A tryptophan in a loop of an esterase from Rhodobacterales offers a broad aromatic face for another protein to lean on. That esterase is our target, and our binder is a 64-residue miniprotein. All the structures and binding outcomes we discuss come from computation; none has been measured.

Here is the target: MIPVLYIHGAGAAPEDPPLADLRRRLGAQYHVLAPELGPPDPATWTARLKPRLGGIDRCTILIGHSLGASHLLRCLAELGPAAVPRALVGLAAPFWGAPEWSVEGFELPRYAPDALAHLPIRLFHACDDQTVPVGHLGMWQEALPAARTYRLDGGGHTFRDNLAPVVMAIAEL

And here is the starting binder: MRRRRRGNVLTLEAEWPKNNPIARLSAADALGRVAARAPRDARVRERRREEPDRVTLTLRIEEP

This is the structural model for those sequences.
């Protein structure tokens, strides 16, 4: 079985969308662990996320939705070689530092491109996302040139009825 | 969050200050949680309205 660590969004419980649909589509060959991170402030999320990432199994695929995606990226950059997962799949990640998207402690560190250069990163964003504008995907591509970005034609912030491209990308990892 | 049901249509609405992106993300996830209870063949439409200092997200769920 392939280990997956899934990190939910800011106000979500672990099993809220898109995870429920993602579990159904991934099937039994994947073992998904979806911890609850609690209040969405930088100190709490960093303190709860980093212990799960340090020494992580090299076969583990990381999946994050929204804040979960952006904070995974930040924590992986900070941990560097102490956290070497198989890949990271980000869904609808806000780019912290964009206009109206400033929260100290969530921004990607300047060294992140170098720290993440060897990690396979796949970032997905729906063009009709009304929560995090799809323009954030371009900002991620600019900040992390080695990442691959995928602009989807619909599904909104939770990828309703449009997780098939995500599942296909995961299967190719 | 405000909820209104008229026949086969459920409308959900949340708003937050424009300079509070955490509130924005949290509100969107709360709306998504309610929308996930809808039948899979329900039509779901999102709309965003921006004002000078706040944003409103409306989710309209129409069951067949």
């Amino acid at each position: 079985m392939i280990p997956v660590l899934y990190i939910h969004g800011a106000g979500a419980a672990p099993e809220d969308p898109p995870l429920a649909d993602l579990r159904r589509r991934l099937g039994a060959q994947y073992h998904v662990l979806a911890p609850e991170l609690g209040p969405p402030d930088p100190a709490t999320w960093t303190a709860r996320l980093k212990p799960r990432l340090g020494g992580i199994d090299r076969c583990t695929i990381l999946i994050g939705h929204s804040l979960g995606a952006s904070h995974l990226l930040r924590c992986l950059a900070e941990l560097g070689p102490a956290a070497v997962p198989r890949a990271l799949v980000g869904l609808a990640a806000p780019f912290w530092g964009a206009p109206e998207w400033s929260v100290e402690g969530f921004e990607l560190p300047r060294y992140a491109p170098d720290a993440l250069a060897h990690l396979p990163i796949r970032l997905f964003h729906a063009c009709d996302d009304q929560t995090v504008p799809v323009g954030h995907l371009g900002m991620w591509q600019e900040a992390l040139p080695a990442a691959r970005t995928y602009r989807l034609d619909g599904g909104g912030h939770t990828f309703r009825d449009n997780l098939a491209p995500v599942v296909m990308a995961i299967a190719e990892l | 969050m405000r909820r209104r049901r008229r026949g086969n249509v459920l409308t959900l609405e949340a708003e937050w200050p424009k300079n509070n992106p955490i509130a924005r993300l949290s509100a969107a996830d709360a709306l998504g949680r309610v929308a996930a209870r809808a039948p899979r063949d329900a039509r779901v439409r999102e709309r965003r309205r921006e004002e000078p200092d706040r944003v409103t997200l409306t989710l309209r769920i129409e069951e067949p």

Labels such as W96, that tryptophan, always mean target residues, while "position" always refers to the binder. The binder's helix lies across W96 and W101 and runs toward D16 and P17, and a strand passes Q130 and R160. We compare each variant with the baseline, the best design so far.

Consider R to K at position 33 with R to S at 47, which is predicted to improve binding. On the helix, lysine keeps the salt bridge to D16 but drops a hydrogen bond to the G11 backbone. On the strand, serine only grazes Q130, and the glutamate at 46 picks up G156. These contacts don't clearly explain the gain. Both edits enter the baseline.

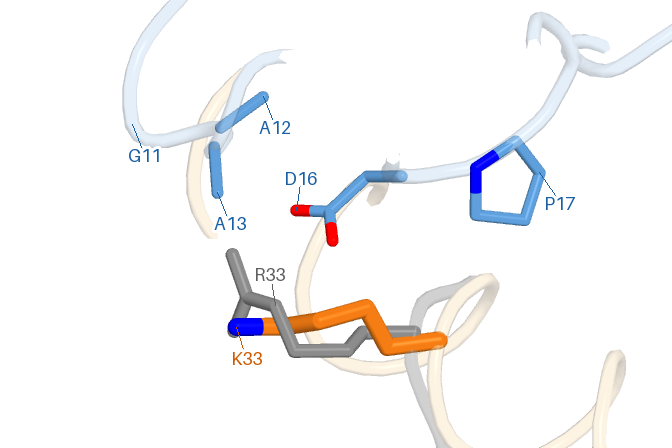
R to K at position 33 near G11 and D16, with the old side chain gray, the new one orange and target residues blue. Only one of the repeated predictions is pictured each time, with dashes for its possible hydrogen bonds; the description keeps to bonds found in a majority of the models.

According to the structural model, A to L at position 36, P to D at 39, V to F at 44 and E to T at 46 together decrease binding sharply. Positions 36 and 44 still meet P17 and R160. But the shorter, uncharged threonine gives up hydrogen bonds to the backbone of Q130 and H157, and the loop at 39 loses one to R160. Those losses may add up. The baseline stands.

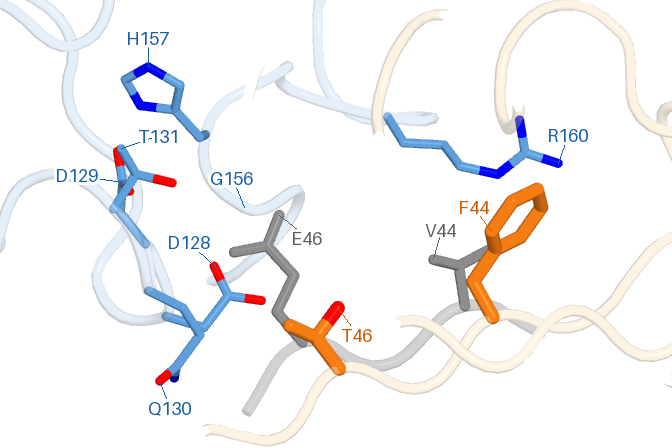
E to T at position 46 and V to F at 44, near Q130, H157 and R160.

The variant with P to W at position 21 and A to E at 42, modelled with the target, is seemingly a much weaker binder. Proline sits against W96 and W101. Tryptophan leaves W101 and reaches P40, L67, V103 and F106, while its neighbor at 22 loses W96 and F106. The big ring probably crowds that neighbor out, and a new backbone hydrogen bond from 42 to R160 doesn't compensate.

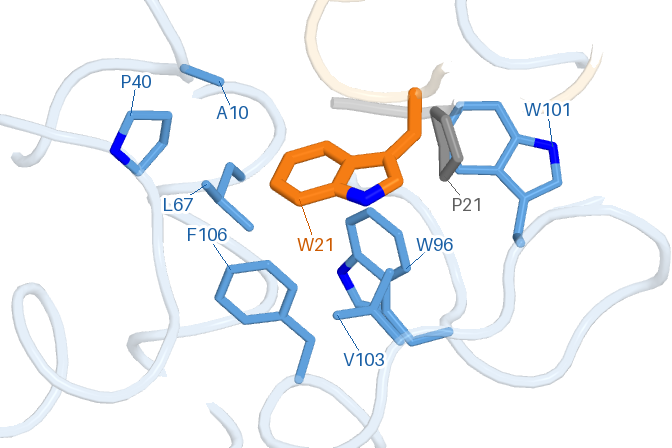
P to W at position 21, among W96, W101 and F106.

Consider R to S at position 24 with R to Y at 48, which is expected to worsen binding greatly. Serine gives up W101 and a hydrogen bond to the T131 backbone. Tyrosine still rests on Q130, but without arginine's hydrogen bonds to it. Arginine is a long, flexible donor, well suited to this polar loop, so removing it at 48 may be costly.

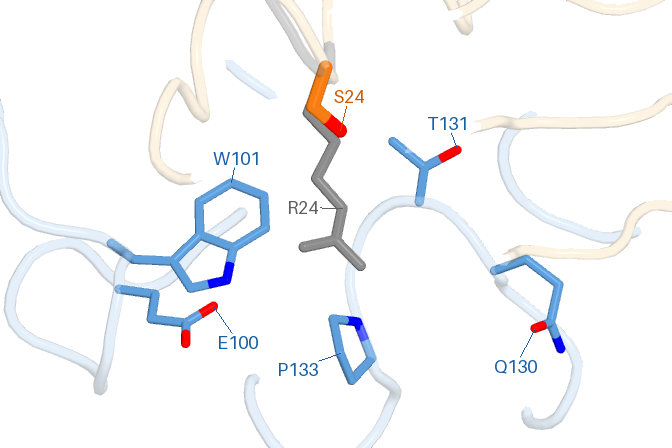
R to S at position 24, near W101 and T131.

According to the model, R to I at position 24, D to I at 29, V to I at 44 and E to D at 46 increase binding. Isoleucine at 29 still touches A12 and D16, but no longer sets one negative charge beside another. Aspartate at 46 trades its hydrogen bonds for a salt bridge to R160, on which 44 still rests. Position 24 largely lets go of W101 and T131, while the arginine at 48 now bonds to the T131 backbone. Better charge matching is a plausible reason, and we carry all four forward.

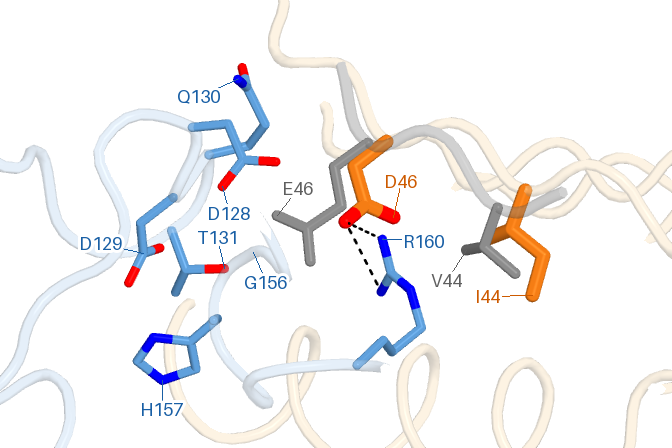
E to D at position 46 and V to I at 44, near Q130 and R160.

The variant with L to R at position 25, I to V at 29, I to Q at 44 and S to T at 47 is predicted to bind far more weakly. The model cannot place it reliably, so we have no new contacts to read. Leucine at 25 lies against W96 and W101, and forcing a charge into that greasy spot is my main suspect.

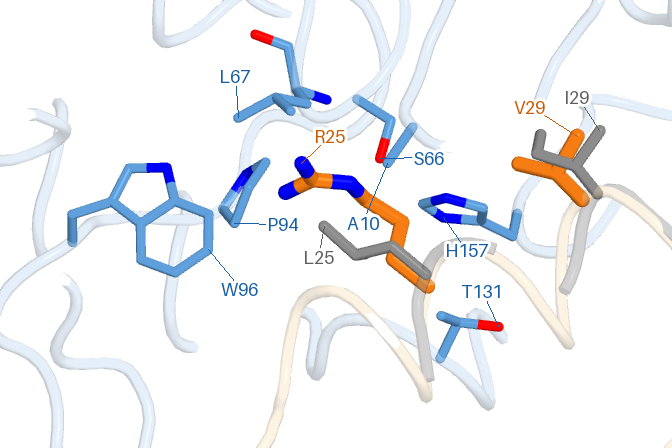
L to R at position 25 and I to V at 29, laid onto the baseline's pose near A10, L67 and W96.

Consider I to D at position 29, I to V at 44, D to E at 46 and S to R at 47, which greatly worsen predicted binding. All four restore starting residues. Position 29 keeps A12 but loses D16, and 46 loses its salt bridge to R160. That fits our reading about charge, though it singles out no edit.

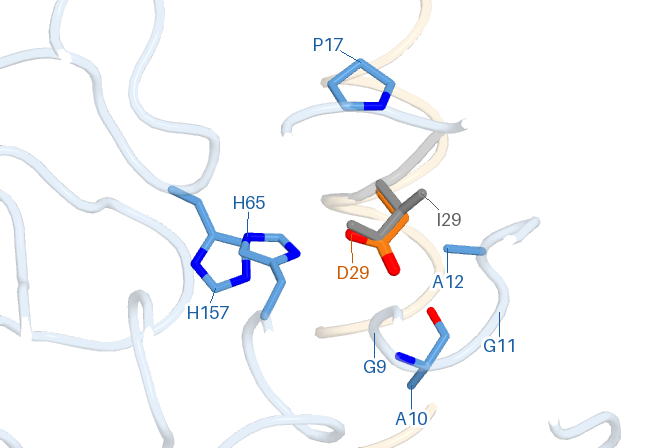
I to D at position 29, near A12 and P17.

According to the model, P to A at position 21, I to V at 22, S to H at 26 and S to E at 47 decrease binding. Alanine keeps both tryptophans, and histidine gains A10 and G11. Valine, one carbon shorter than isoleucine, holds P40 but loses W96 and F106, which suggests that 22 needs the extra reach.

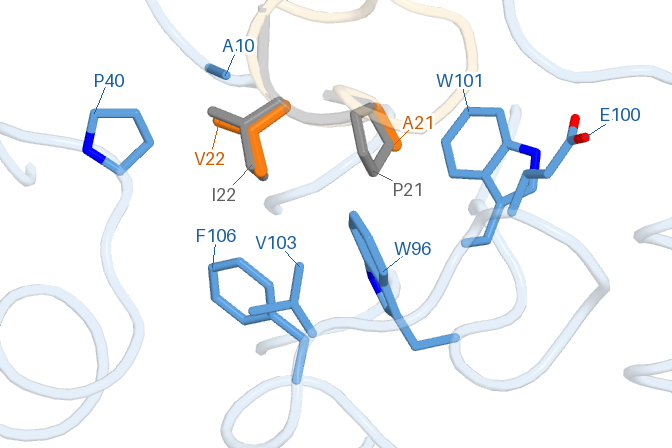
I to V at position 22 and P to A at 21, near P40, W96 and F106.

The variant with I to H at position 22 and L to R at 57 is seemingly a far weaker binder, and no trustworthy complex emerges. Strand position 57 only skims Q130 and T131 in the baseline, whereas 22 nestles among P40, W96 and F106. A polar ring probably suits that patch poorly.

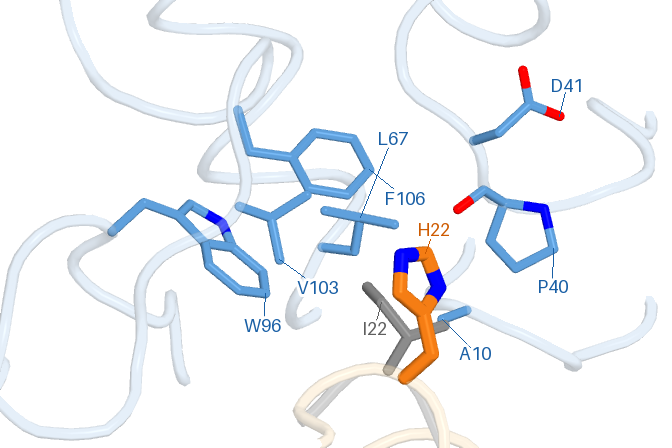
I to H at position 22, near P40, W96 and F106.

Consider L to Q at position 25, I to H at 29, A to L at 35 and L to I at 57, which are expected to weaken binding severely. Hydrogen bonds appear: 25 to S66 and the L67 backbone, 29 to D16, and 35 to R160. But 25 leaves both tryptophans, and 33 loses its salt bridge. The new bonds apparently cannot repay those losses.

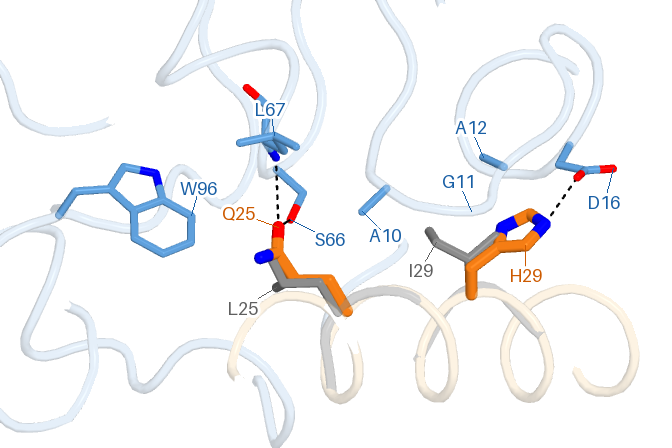
L to Q at position 25 and I to H at 29, near D16, S66, L67 and W96.

According to the model, R to L at position 3, I to D at 29, I to V at 44 and S to R at 47 decrease binding steeply. Position 3 has no lasting contact either way, and 44 and 47 keep their partners. The visible change is a negative charge back beside D16. With 46 unedited this time, suspicion of aspartate at 29 grows.

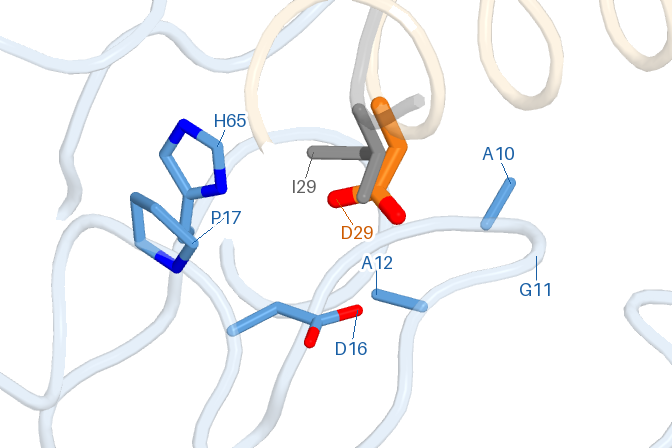
I to D at position 29, near A12 and D16.

The variant with I to Y at position 29, G to L at 32, I to Q at 44 and R to S at 48 is modelled as a much weaker binder. Tyrosine adds G11 and a hydrogen bond to H65, and leucine meets T158. Meanwhile glutamine slips off R160, and serine, though still bonded to Q130, loses T131. The loosened strand may outweigh the helix's gains.

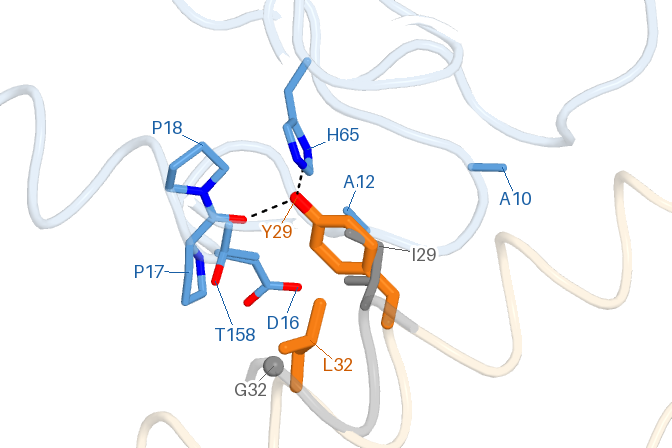
I to Y at position 29 and G to L at 32, near A12, H65 and T158.

Consider K to M at position 33 with L to T at 57, which greatly worsens predicted binding. Methionine is about as long as lysine and still touches D16, but it has no charge to form the salt bridge. Contacts at 57 change little, so that bridge is the likelier cause.

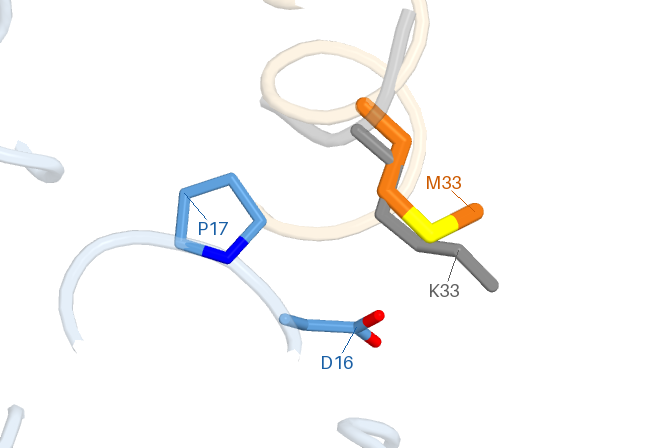
K to M at position 33, beside D16 and P17.

According to the model, K to H at position 33 with L to G at 57 decreases binding sharply. Histidine, mostly neutral, touches P17 and offers D16 a hydrogen bond in place of the salt bridge. Glycine loses the target altogether and may destabilize its strand. Charge at 33 again seems to matter, but both of these variants also remove the leucine.

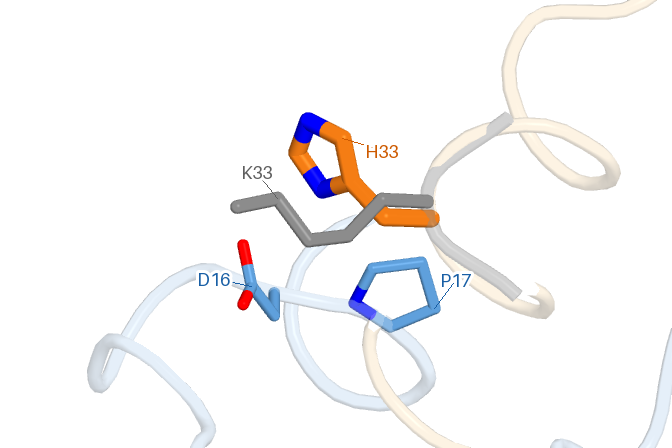
K to H at position 33, beside D16 and P17.

The variant with A to G at position 28 and K to R at 33 is seemingly a stronger binder in the model. Arginine keeps the D16 salt bridge and regains the G11 backbone hydrogen bond. Glycine eases off T131 and H157, and 29 loses D16, while 25 gains P94, 36 gains P17 and 48 gains P133. Perhaps the helix settles more snugly. Since our earlier gain included the opposite edit at 33, we can't credit arginine alone. This becomes the baseline.

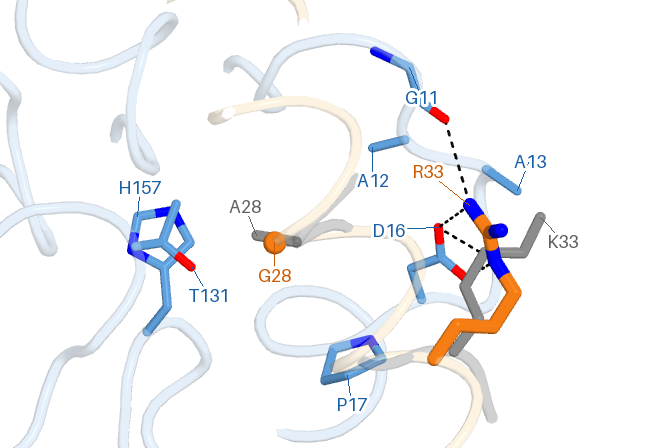
K to R at position 33 and A to G at 28, near G11, D16, T131 and H157.

Consider K to Y at position 18, L to M at 25, S to D at 47 and R to M at 48, which are predicted to worsen binding greatly. Methionine at 25 adds L67, T131 and V132. However, the loop at 18 loses its salt bridge to E100, 46 loses its bridge to R160, and 48 loses its bonds to the target's backbone at Q130 and T131, though its own backbone still holds Q130. Extra packing seems a poor exchange for these polar anchors.

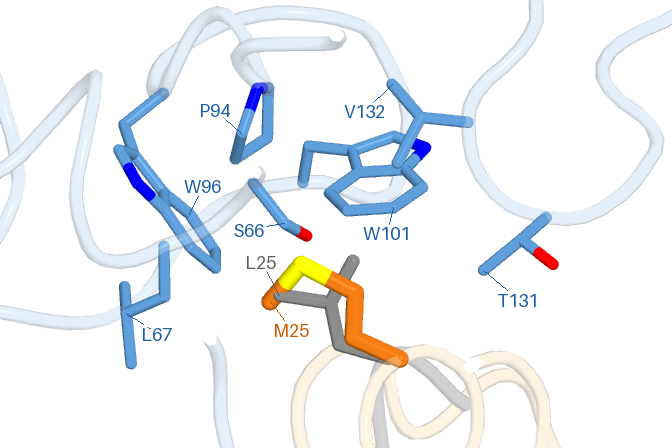
L to M at position 25, among L67, W96 and W101.

According to the model, I to W at position 22, R to K at 33, I to L at 44 and L to F at 57 decrease binding heavily. Tryptophan reaches V103 but loses W96, and lysine drops the G11 bond. Leucine keeps R160 and phenylalanine meets Q130, but elsewhere the E100 salt bridge breaks and 25 leaves P94. Bulk at 22 may be shifting the helix.

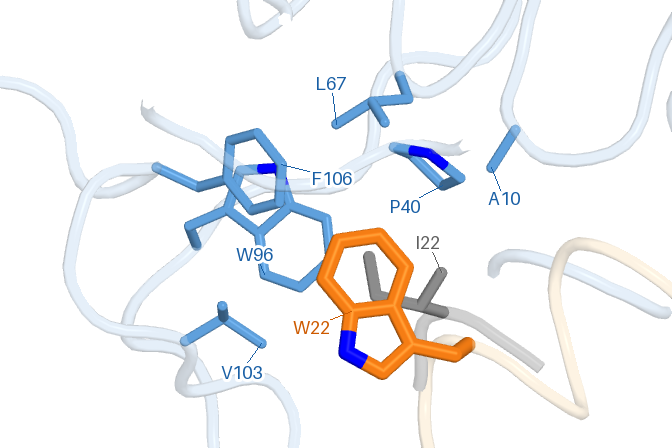
I to W at position 22, near P40, W96, V103 and F106.

Our best design, then, is the baseline with glycine at 28 and arginine at 33: MRRRRRGNVLTLEAEWPKNNPIAILSAGIALGRVAARAPRDARIRDSRREEPDRVTLTLRIEEP

It is predicted to bind far better than the start, with a confidently modelled interface. Relative to the start, it carries I at 24, G at 28, I at 29, I at 44, D at 46 and S at 47.

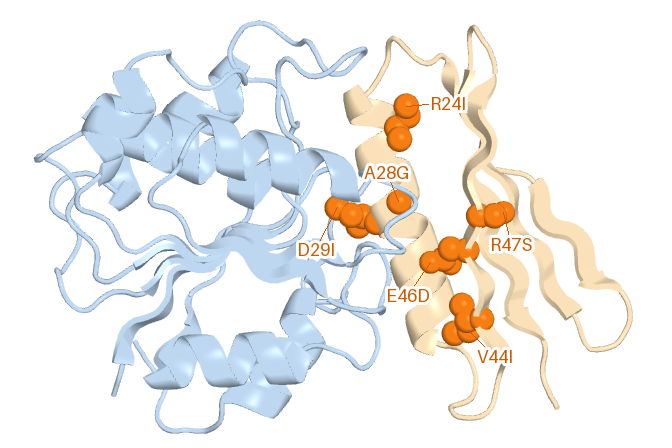
The whole final complex, with the target pale blue, the binder pale orange and side chains that differ from the start as orange spheres.

So what does this target want? Every variant combines edits, so these preferences are inferences. The predictions favor a fitted hydrophobic core against W96, W101 and F106: proline at 21, isoleucine at 22 and leucine at 25. They favor isoleucine at 29 against A12 and at 44 against R160. Around those, they favor matched charges, with lysine at 18 for E100, arginine or lysine at 33 for D16, and aspartate at 46 for R160, plus arginine at 48 to bond with Q130 and T131. They argue against tryptophan at 21 or 22, polar residues at 22 or 25, a negative charge at 29, and giving up a salt bridge merely to touch more of the target.